Binder replacements against a Chthoniobacter DUF4864 protein

The target is a DUF4864 domain-containing protein from Chthoniobacter. Its site is a stretch of beta strands and neighbouring loops, where exposed hydrophobic side chains lie beside polar and charged ones.

Target sequence: MKTRALLVLMLLVSSVTWSWGADDLKPSDVRIKDALRAVVDAQLNAFRRDDYAGAYVFSDTEFRHQCPLDRFERMVRIGYPAIAHSTSARCGLAFDNGDEATVNVRVFSDGREPVDYQYTLRRDGEIWRITGVTLLKDQTTEV

The starting design is a three-helix minibinder of 73 residues: SNLDKDMKKILKDLIKLVKKEAKKGKLSRAALQKLVFSLYNKLWPKVKDDKDDDEIVEKLKEAIEIFEEIKNQ

All structures and outcomes here are computed predictions, and none is a measurement. Each mutant carries two binder replacements and is compared with the incumbent, the best design so far.

In binder helix 1, Leu17 rests on target Ala5, while in helix 3, Asp50 forms a salt bridge with target Arg90. Is the p.Leu17Ile, p.Asp50Asn mutant worth synthesizing for tighter binding?

Prediction: No, it probably binds far worse. Ile17 only grazes target Leu9, and neutral Asn50 touches Arg90 without the salt bridge. Lost charge pairing or poorer packing could be responsible.

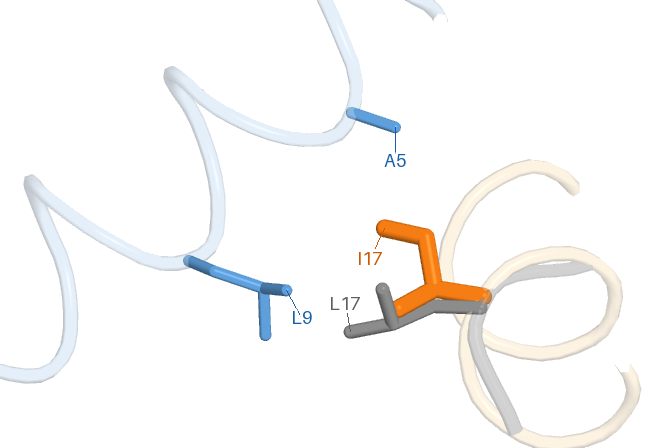
Binder p.Leu17Ile near target Ala5 and Leu9, with the old binder overlaid on the new pose, the old side chain gray, the new orange and target residues blue. Each close-up shows one of several predicted models, with close polar atoms joined by dashes; the text goes by what most predictions agree on, which may be fewer bonds.

On binder helix 2, Gln33 touches target Lys26, and Phe37 lies against target Trp18, Leu25, Phe95 and Thr102. How does binding shift, if at all, with p.Gln33Trp and p.Phe37Ile?

Prediction: It shifts downward. Trp33 adds target Pro27, but Ile37 keeps only Leu25 and Phe95. The binder moves, and its Val36 and Ile64 lose their packing, suggesting that the redistributed bulk fits less well.

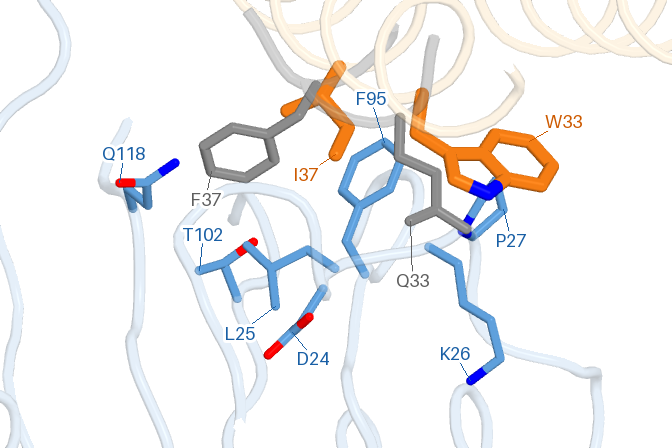
Binder p.Phe37Ile and p.Gln33Trp with target Leu25, Lys26, Pro27 and Phe95.

Binder Phe37 shares target Phe95 with binder Tyr40, which also covers target Leu93 and hydrogen-bonds to its backbone. Is the p.Phe37Leu, p.Tyr40Asp mutant a poorer binder than the incumbent?

Prediction: Yes, a far poorer one, with no reliable bound arrangement. Removing two rings and placing a carboxylate against a hydrophobic patch probably undermines the centre of the interface.

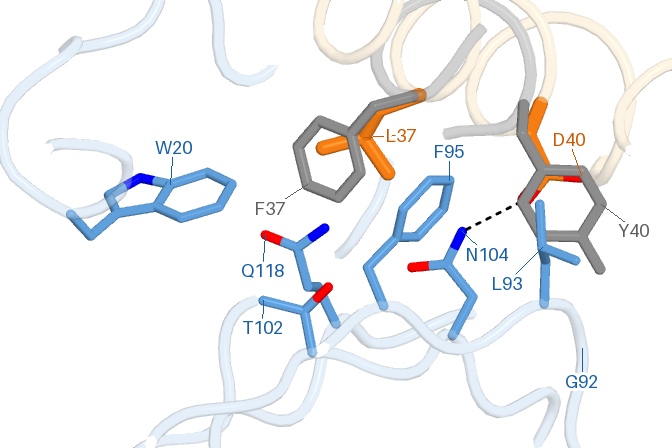
Binder p.Phe37Leu and p.Tyr40Asp with target Leu93, Phe95 and Thr102.

Binder Glu21, in helix 1, has no lasting target contact, and Val47, in the loop after helix 2, makes a backbone hydrogen bond to target Arg106. Do p.Glu21Asp and p.Val47Ile give a stronger binder, a weaker binder or no change?

Prediction: A much weaker binder, whose placement is uncertain. No contacts are available to explain this, though aspartate's lower helix propensity may matter.

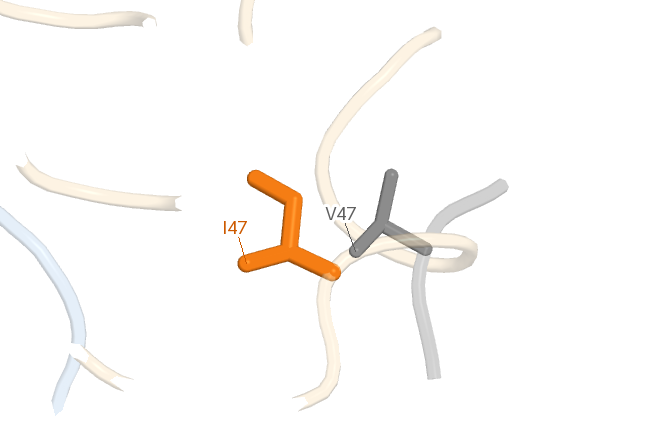
Binder p.Val47Ile, with no target residue near enough to draw.

Binder Gln33 leans on target Lys26, and the backbone of binder Val47 bonds to target Arg106. How is binding affected by p.Gln33Leu with p.Val47Ile?

Prediction: It isn't, really, so the incumbent stays. Leu33 keeps Lys26, while Ile47 keeps its bond and adds another to target Arg90. Isoleucine is tolerated here, which casts suspicion on Asp21 in the previous mutant.

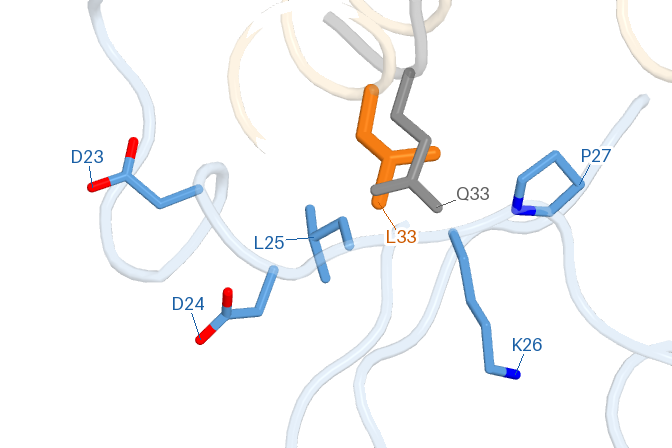
Binder p.Gln33Leu beside target Asp23 through Pro27.

Neither Lys20 nor Glu21 of binder helix 1 touches the target consistently. Is complex formation favoured or disfavoured by p.Lys20Arg and p.Glu21Ala?

Prediction: Disfavoured. Neither new residue engages the target. Elsewhere, binder Leu35 and Leu39 gain hydrophobic contacts, but binder Lys16 approaches the like-charged target Lys2 and binder Trp44 loses target Arg90. The cost seems indirect.

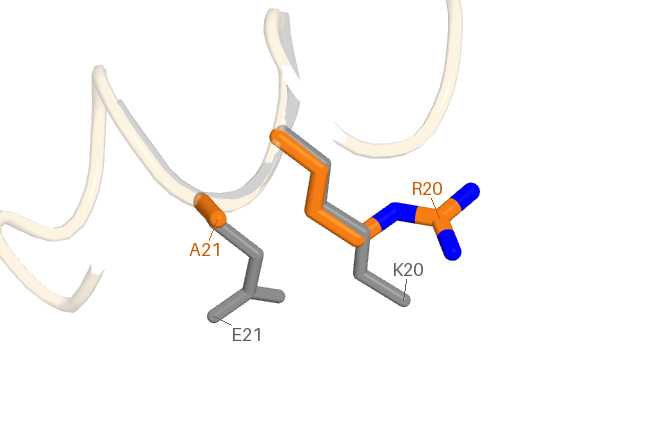
Binder p.Lys20Arg and p.Glu21Ala, with the old binder overlaid on the new pose and no target residue in range.

Binder Phe37 sits among target Trp18, Leu25, Phe95 and Thr102, and Val57 in helix 3 meets target Leu93. Is the p.Phe37Tyr, p.Val57Ala mutant worth making for tighter binding?

Prediction: Yes, likely worth it, and it becomes the incumbent. Tyr37 gives up Trp18 but hydrogen-bonds to target Gln118. Ala57 still meets Leu93, and the shifted pose brings binder Lys61 onto target Pro27. The hydroxyl may help, or the smaller alanine may let helix 3 settle better.

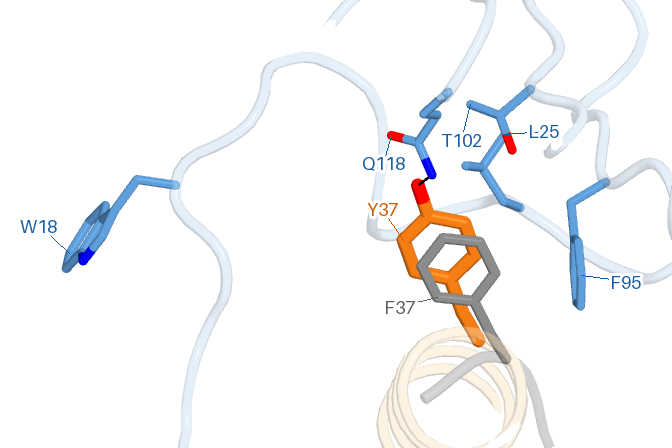
Binder p.Phe37Tyr with target Trp18, Leu25, Phe95, Thr102 and Gln118.

Binder Trp44, in helix 2, spans the target strands around Asn104 and Arg106 and hydrogen-bonds to target Asp116. Lys71 in helix 3 has no regular target partner. Which way, if any, does binding move with p.Trp44Tyr and p.Lys71Leu?

Prediction: Sharply downward. Tyr44 bonds to the target backbone at Arg90, Asn104 and Arg106, but loses the Asp116 bond and packing on target Val105. Binder Val36 and Tyr37 also lose packing. The smaller ring may suit this pose poorly, though Leu71 could share the blame.

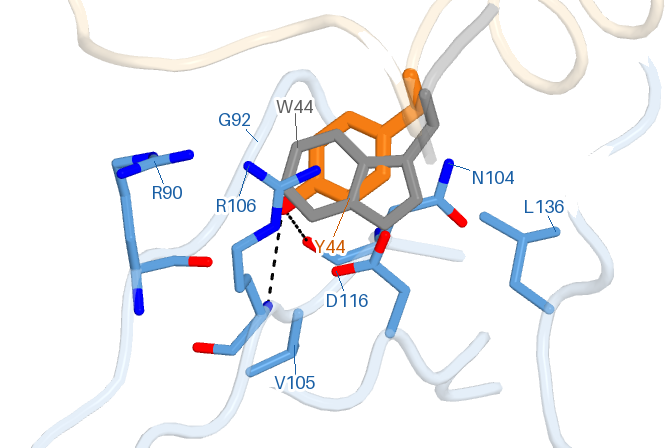
Binder p.Trp44Tyr with target Arg90, Asn104, Arg106 and Asp116.

In binder helix 3, Asp53 only brushes target Arg37 and Arg90 through Leu93, while Ala57 sits on Leu93. Do p.Asp53Glu and p.Ala57Val make a poorer binder than the incumbent?

Prediction: Yes, much poorer. Glu53 gains a salt bridge with Arg90 and Val57 keeps Leu93, but binder Lys61 leaves target Pro27. Larger side chains on this face may hold helix 3 in a less favourable position.

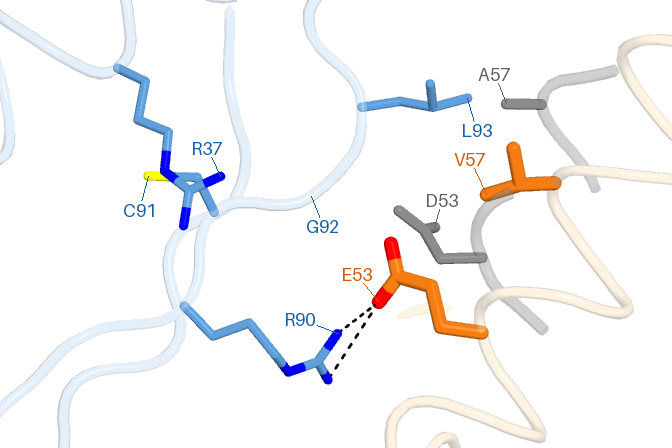
Binder p.Asp53Glu and p.Ala57Val with target Arg37, Arg90 and Leu93.

Binder Tyr37 contacts target Leu25, Phe95, Thr102 and Gln118, and Pro45, late in helix 2, has a backbone bond to target Arg106. Do p.Tyr37Ala and p.Pro45Lys belong under stronger, weaker or unchanged?

Prediction: Weaker. Lys45 forms a salt bridge with target Asp116 and touches target Asp138, but Ala37 scarcely reaches Phe95. The lost contacts plausibly outweigh the new charge pair.

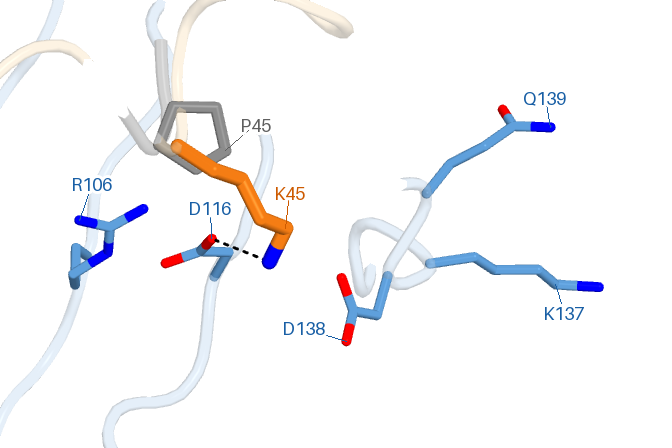
Binder p.Pro45Lys near target Arg106, Asp116 and Asp138, with the old binder overlaid on the new pose.

Binder Ala31, in helix 2, makes no persistent contact, and binder Asp53 skims the target around Arg90. What do p.Ala31Leu and p.Asp53Glu do to binding?

Prediction: They affect it negatively. Leu31 just reaches target Val13, and Glu53 forms salt bridges with target Arg90 and Arg106. These gains don't explain the decline, although both mutants carrying Glu53 fall behind.

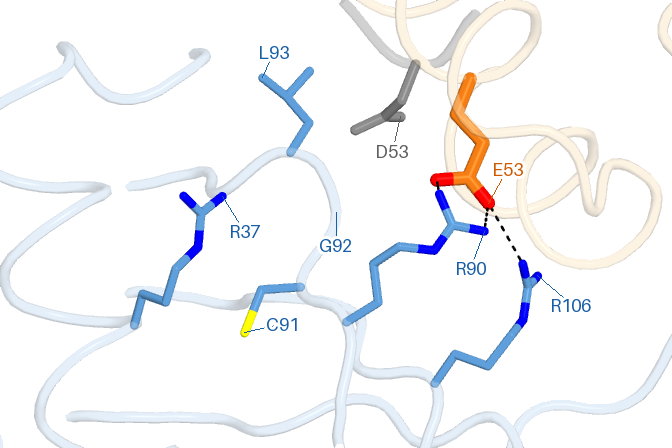
Binder p.Asp53Glu with target Arg37, Arg90, Leu93 and Arg106.

Binder Gln33 lightly touches target Asp23 through Lys26, while binder Trp44 covers the strands and bonds to target Asp116. Do p.Gln33Lys and p.Trp44His favour or disfavour the complex?

Prediction: They strongly disfavour it, and no dependable pose emerges. Histidine offers much less packing surface than tryptophan, a likely cause, though the lysine's effect cannot be separated.

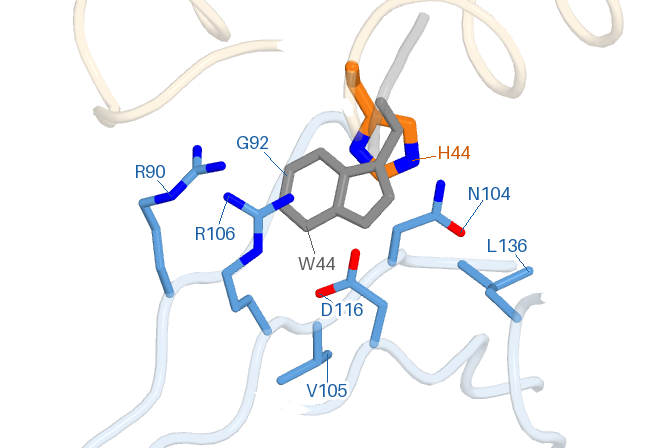
Binder p.Trp44His, overlaid on the earlier design's pose, with target Asn104, Arg106 and Asp116.

Binder Lys42, within helix 2, has no stable target contact, and binder Asp50 pairs with target Arg90. Would the p.Lys42Pro, p.Asp50Leu mutant be worth synthesizing for tighter binding?

Prediction: No, it probably binds far worse, and it cannot be placed with confidence. Proline likely disrupts the main interface helix, and leucine cannot make the salt bridge.

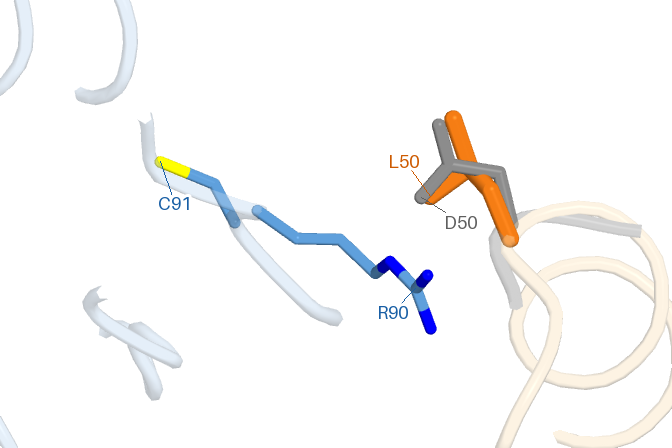
Binder p.Asp50Leu with target Arg90 and Cys91.

Binder Arg29, early in helix 2, lacks a regular target partner. Binder Tyr37 lies on target Leu25, Phe95 and Thr102 and bonds to target Gln118. How does binding shift with p.Arg29Tyr and p.Tyr37Phe?

Prediction: It shifts upward, and both replacements enter the incumbent. Phe37 keeps the packing without the hydrogen bond, so the hydroxyl appears dispensable. Tyr29 finds no steady partner. Binder Val36 moves from Phe95 to target Pro27, and binder Asp53 settles on target Leu93, so the gain may come from repacking.

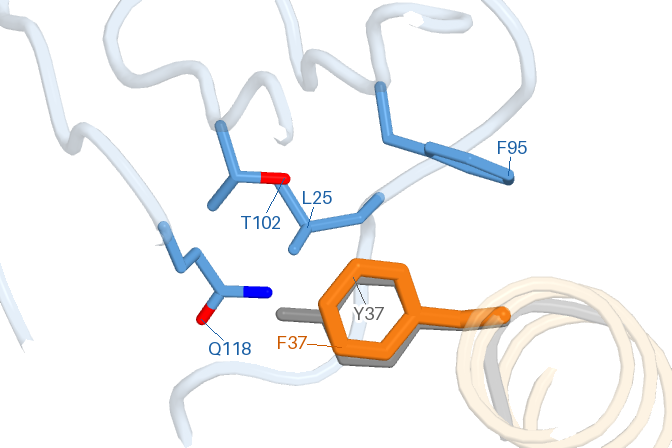
Binder p.Tyr37Phe with target Leu25, Phe95, Thr102 and Gln118.

Binder Ile10, in helix 1, has no sustained target contact, while binder Gln33 touches target Asp24 and bonds to its backbone. Is the p.Ile10Glu, p.Gln33Ala mutant a poorer binder than the incumbent?

Prediction: No, it is a better binder and takes over as incumbent. Glu10 stays off the interface. The pose shifts, with Ala33 against target Trp20 and Asp24, and binder Tyr29 now on target Trp18, Ser19 and Trp20. The small methyl group may make room for this loop, though Glu10 could contribute indirectly.

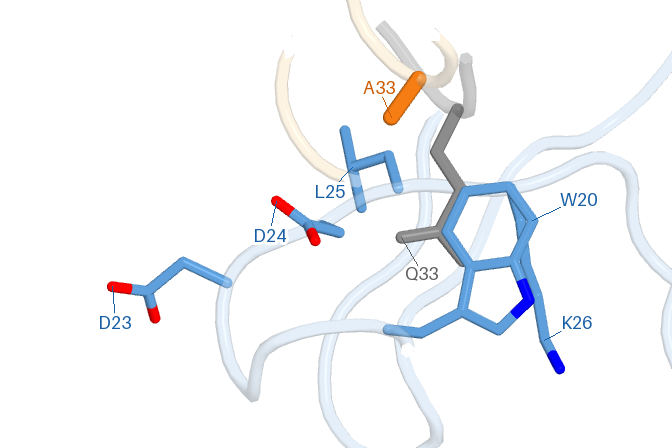
Binder p.Gln33Ala with target Trp20 and Asp23 through Lys26.

Binder Tyr29 lies along target Trp18 through Trp20, and binder Tyr40 holds target Leu93 and Phe95. Is the mutant with p.Tyr29Lys and p.Tyr40His stronger, weaker or unchanged?

Prediction: Far weaker. Lys29 retains only Trp20. His40 keeps the tyrosine's contacts and adds a hydrogen bond to target Asn104, but the binder moves and its Trp44 loses the bond to target Asp116. Reduced aromatic packing on the tryptophan loop is a plausible cause.

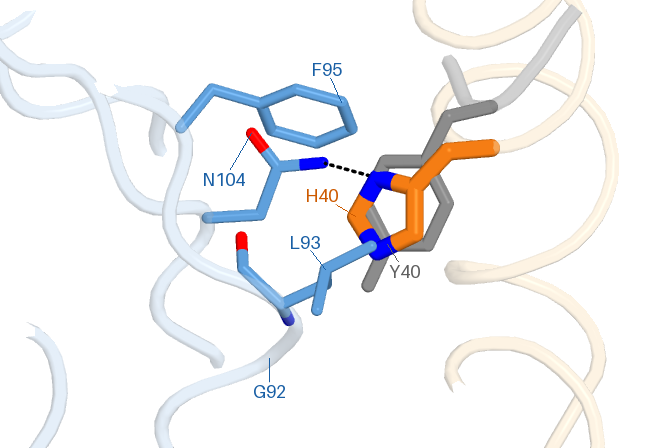
Binder p.Tyr40His with target Gly92, Leu93, Phe95 and Asn104.

Binder Phe37 now touches only target Phe95, while binder Trp44 covers target Gly92, Asn104, Val105, Arg106 and Asp116. How is binding affected by p.Phe37Thr and p.Trp44Tyr?

Prediction: Hardly at all, and the incumbent stays. Thr37 keeps Phe95. Tyr44 bonds to the target backbone at Arg90, Asn104 and Arg106, and this time retains Val105. Tyrosine therefore seems workable in some settings, and this pose apparently asks less of position 37.

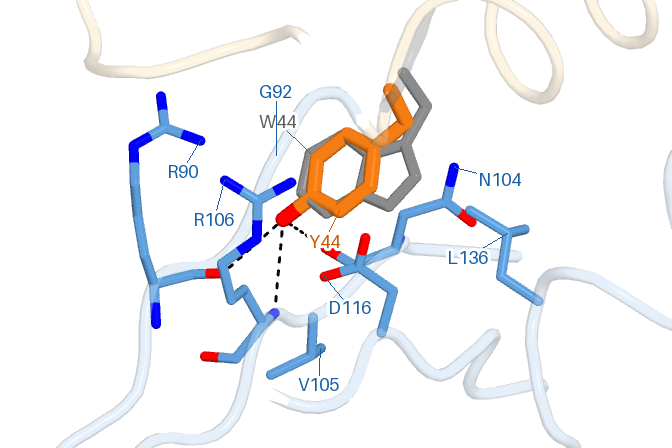
Binder p.Trp44Tyr with target Arg90, Asn104, Val105, Arg106 and Asp116.

Binder Tyr29 contacts target Trp18 through Trp20, and binder Ala33 meets target Trp20 and Asp24. Is complex formation favoured or disfavoured by p.Tyr29Arg and p.Ala33Leu?

Prediction: Strongly disfavoured. Arg29 merely brushes target Lys26, and Leu33 lies on Asp24 and Lys26, so neither holds Trp20. Binder Trp44 also loses its bond to target Asp116. Leucine was tolerated at 33 earlier, so the cost probably reflects the lost Tyr29 ring, a poor fit for leucine in the newer pose, or both.

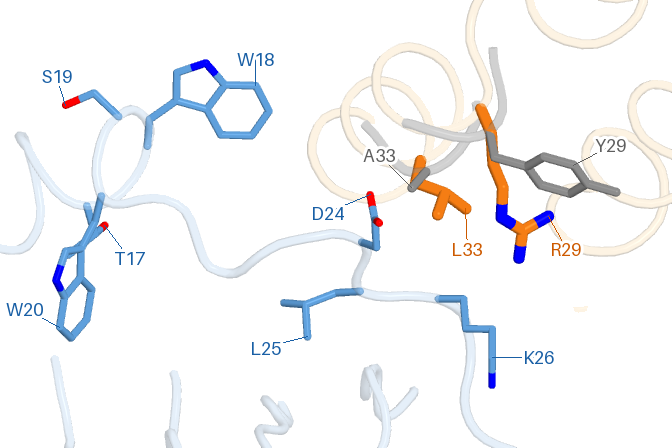
Binder p.Ala33Leu and p.Tyr29Arg with target Trp18, Trp20, Asp24 and Lys26.

The best design overall carries p.Ile10Glu, p.Arg29Tyr, p.Gln33Ala and p.Val57Ala, with Phe37 restored. It is predicted to bind far better than the start, through a confidently modelled interface.

Final sequence: SNLDKDMKKELKDLIKLVKKEAKKGKLSYAALAKLVFSLYNKLWPKVKDDKDDDEIAEKLKEAIEIFEEIKNQ

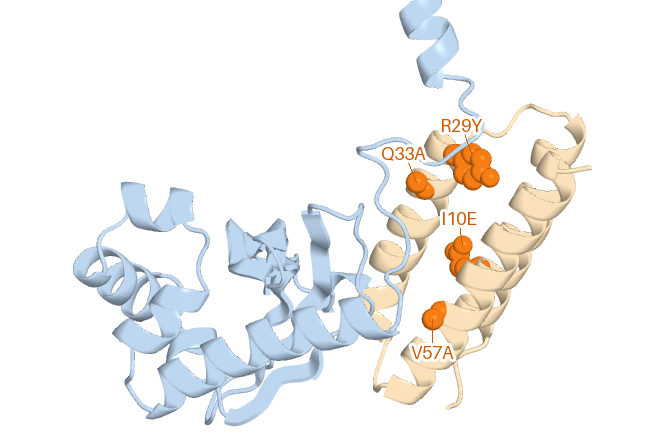
The whole final complex, with the target pale blue, the binder pale orange and side chains that differ from the start as orange spheres.

The predictions favour a binder whose helix 2 lays aromatic side chains along the site: Tyr29 on the target's Trp18 to Trp20 loop, Tyr40 on target Leu93 and Phe95, and Trp44 across the target strands near Asn104, Arg106 and Asp116. A small Ala33 fits beside target Trp20. Binder position 37 should reach target Phe95, as phenylalanine does, although threonine paired with Tyr44 does about as well in the final setting. Binder Asn41 and the Val47 backbone supply hydrogen bonds to target Asn104 and Arg106, respectively.

On binder helix 3, the predictions favour short side chains: Ala57 against target Leu93, and Asp50 and Asp53 paired with target Arg37 and Arg90. They disfavour mutants with a positive charge in place of Tyr29, aspartate or histidine at 40, histidine at 44, proline at 42, a neutral residue at 50, glutamate at 53 or a replacement of Glu21. Because the replacements come in pairs, each preference is an inference, and an added salt bridge or hydrogen bond is no assurance of better predicted binding.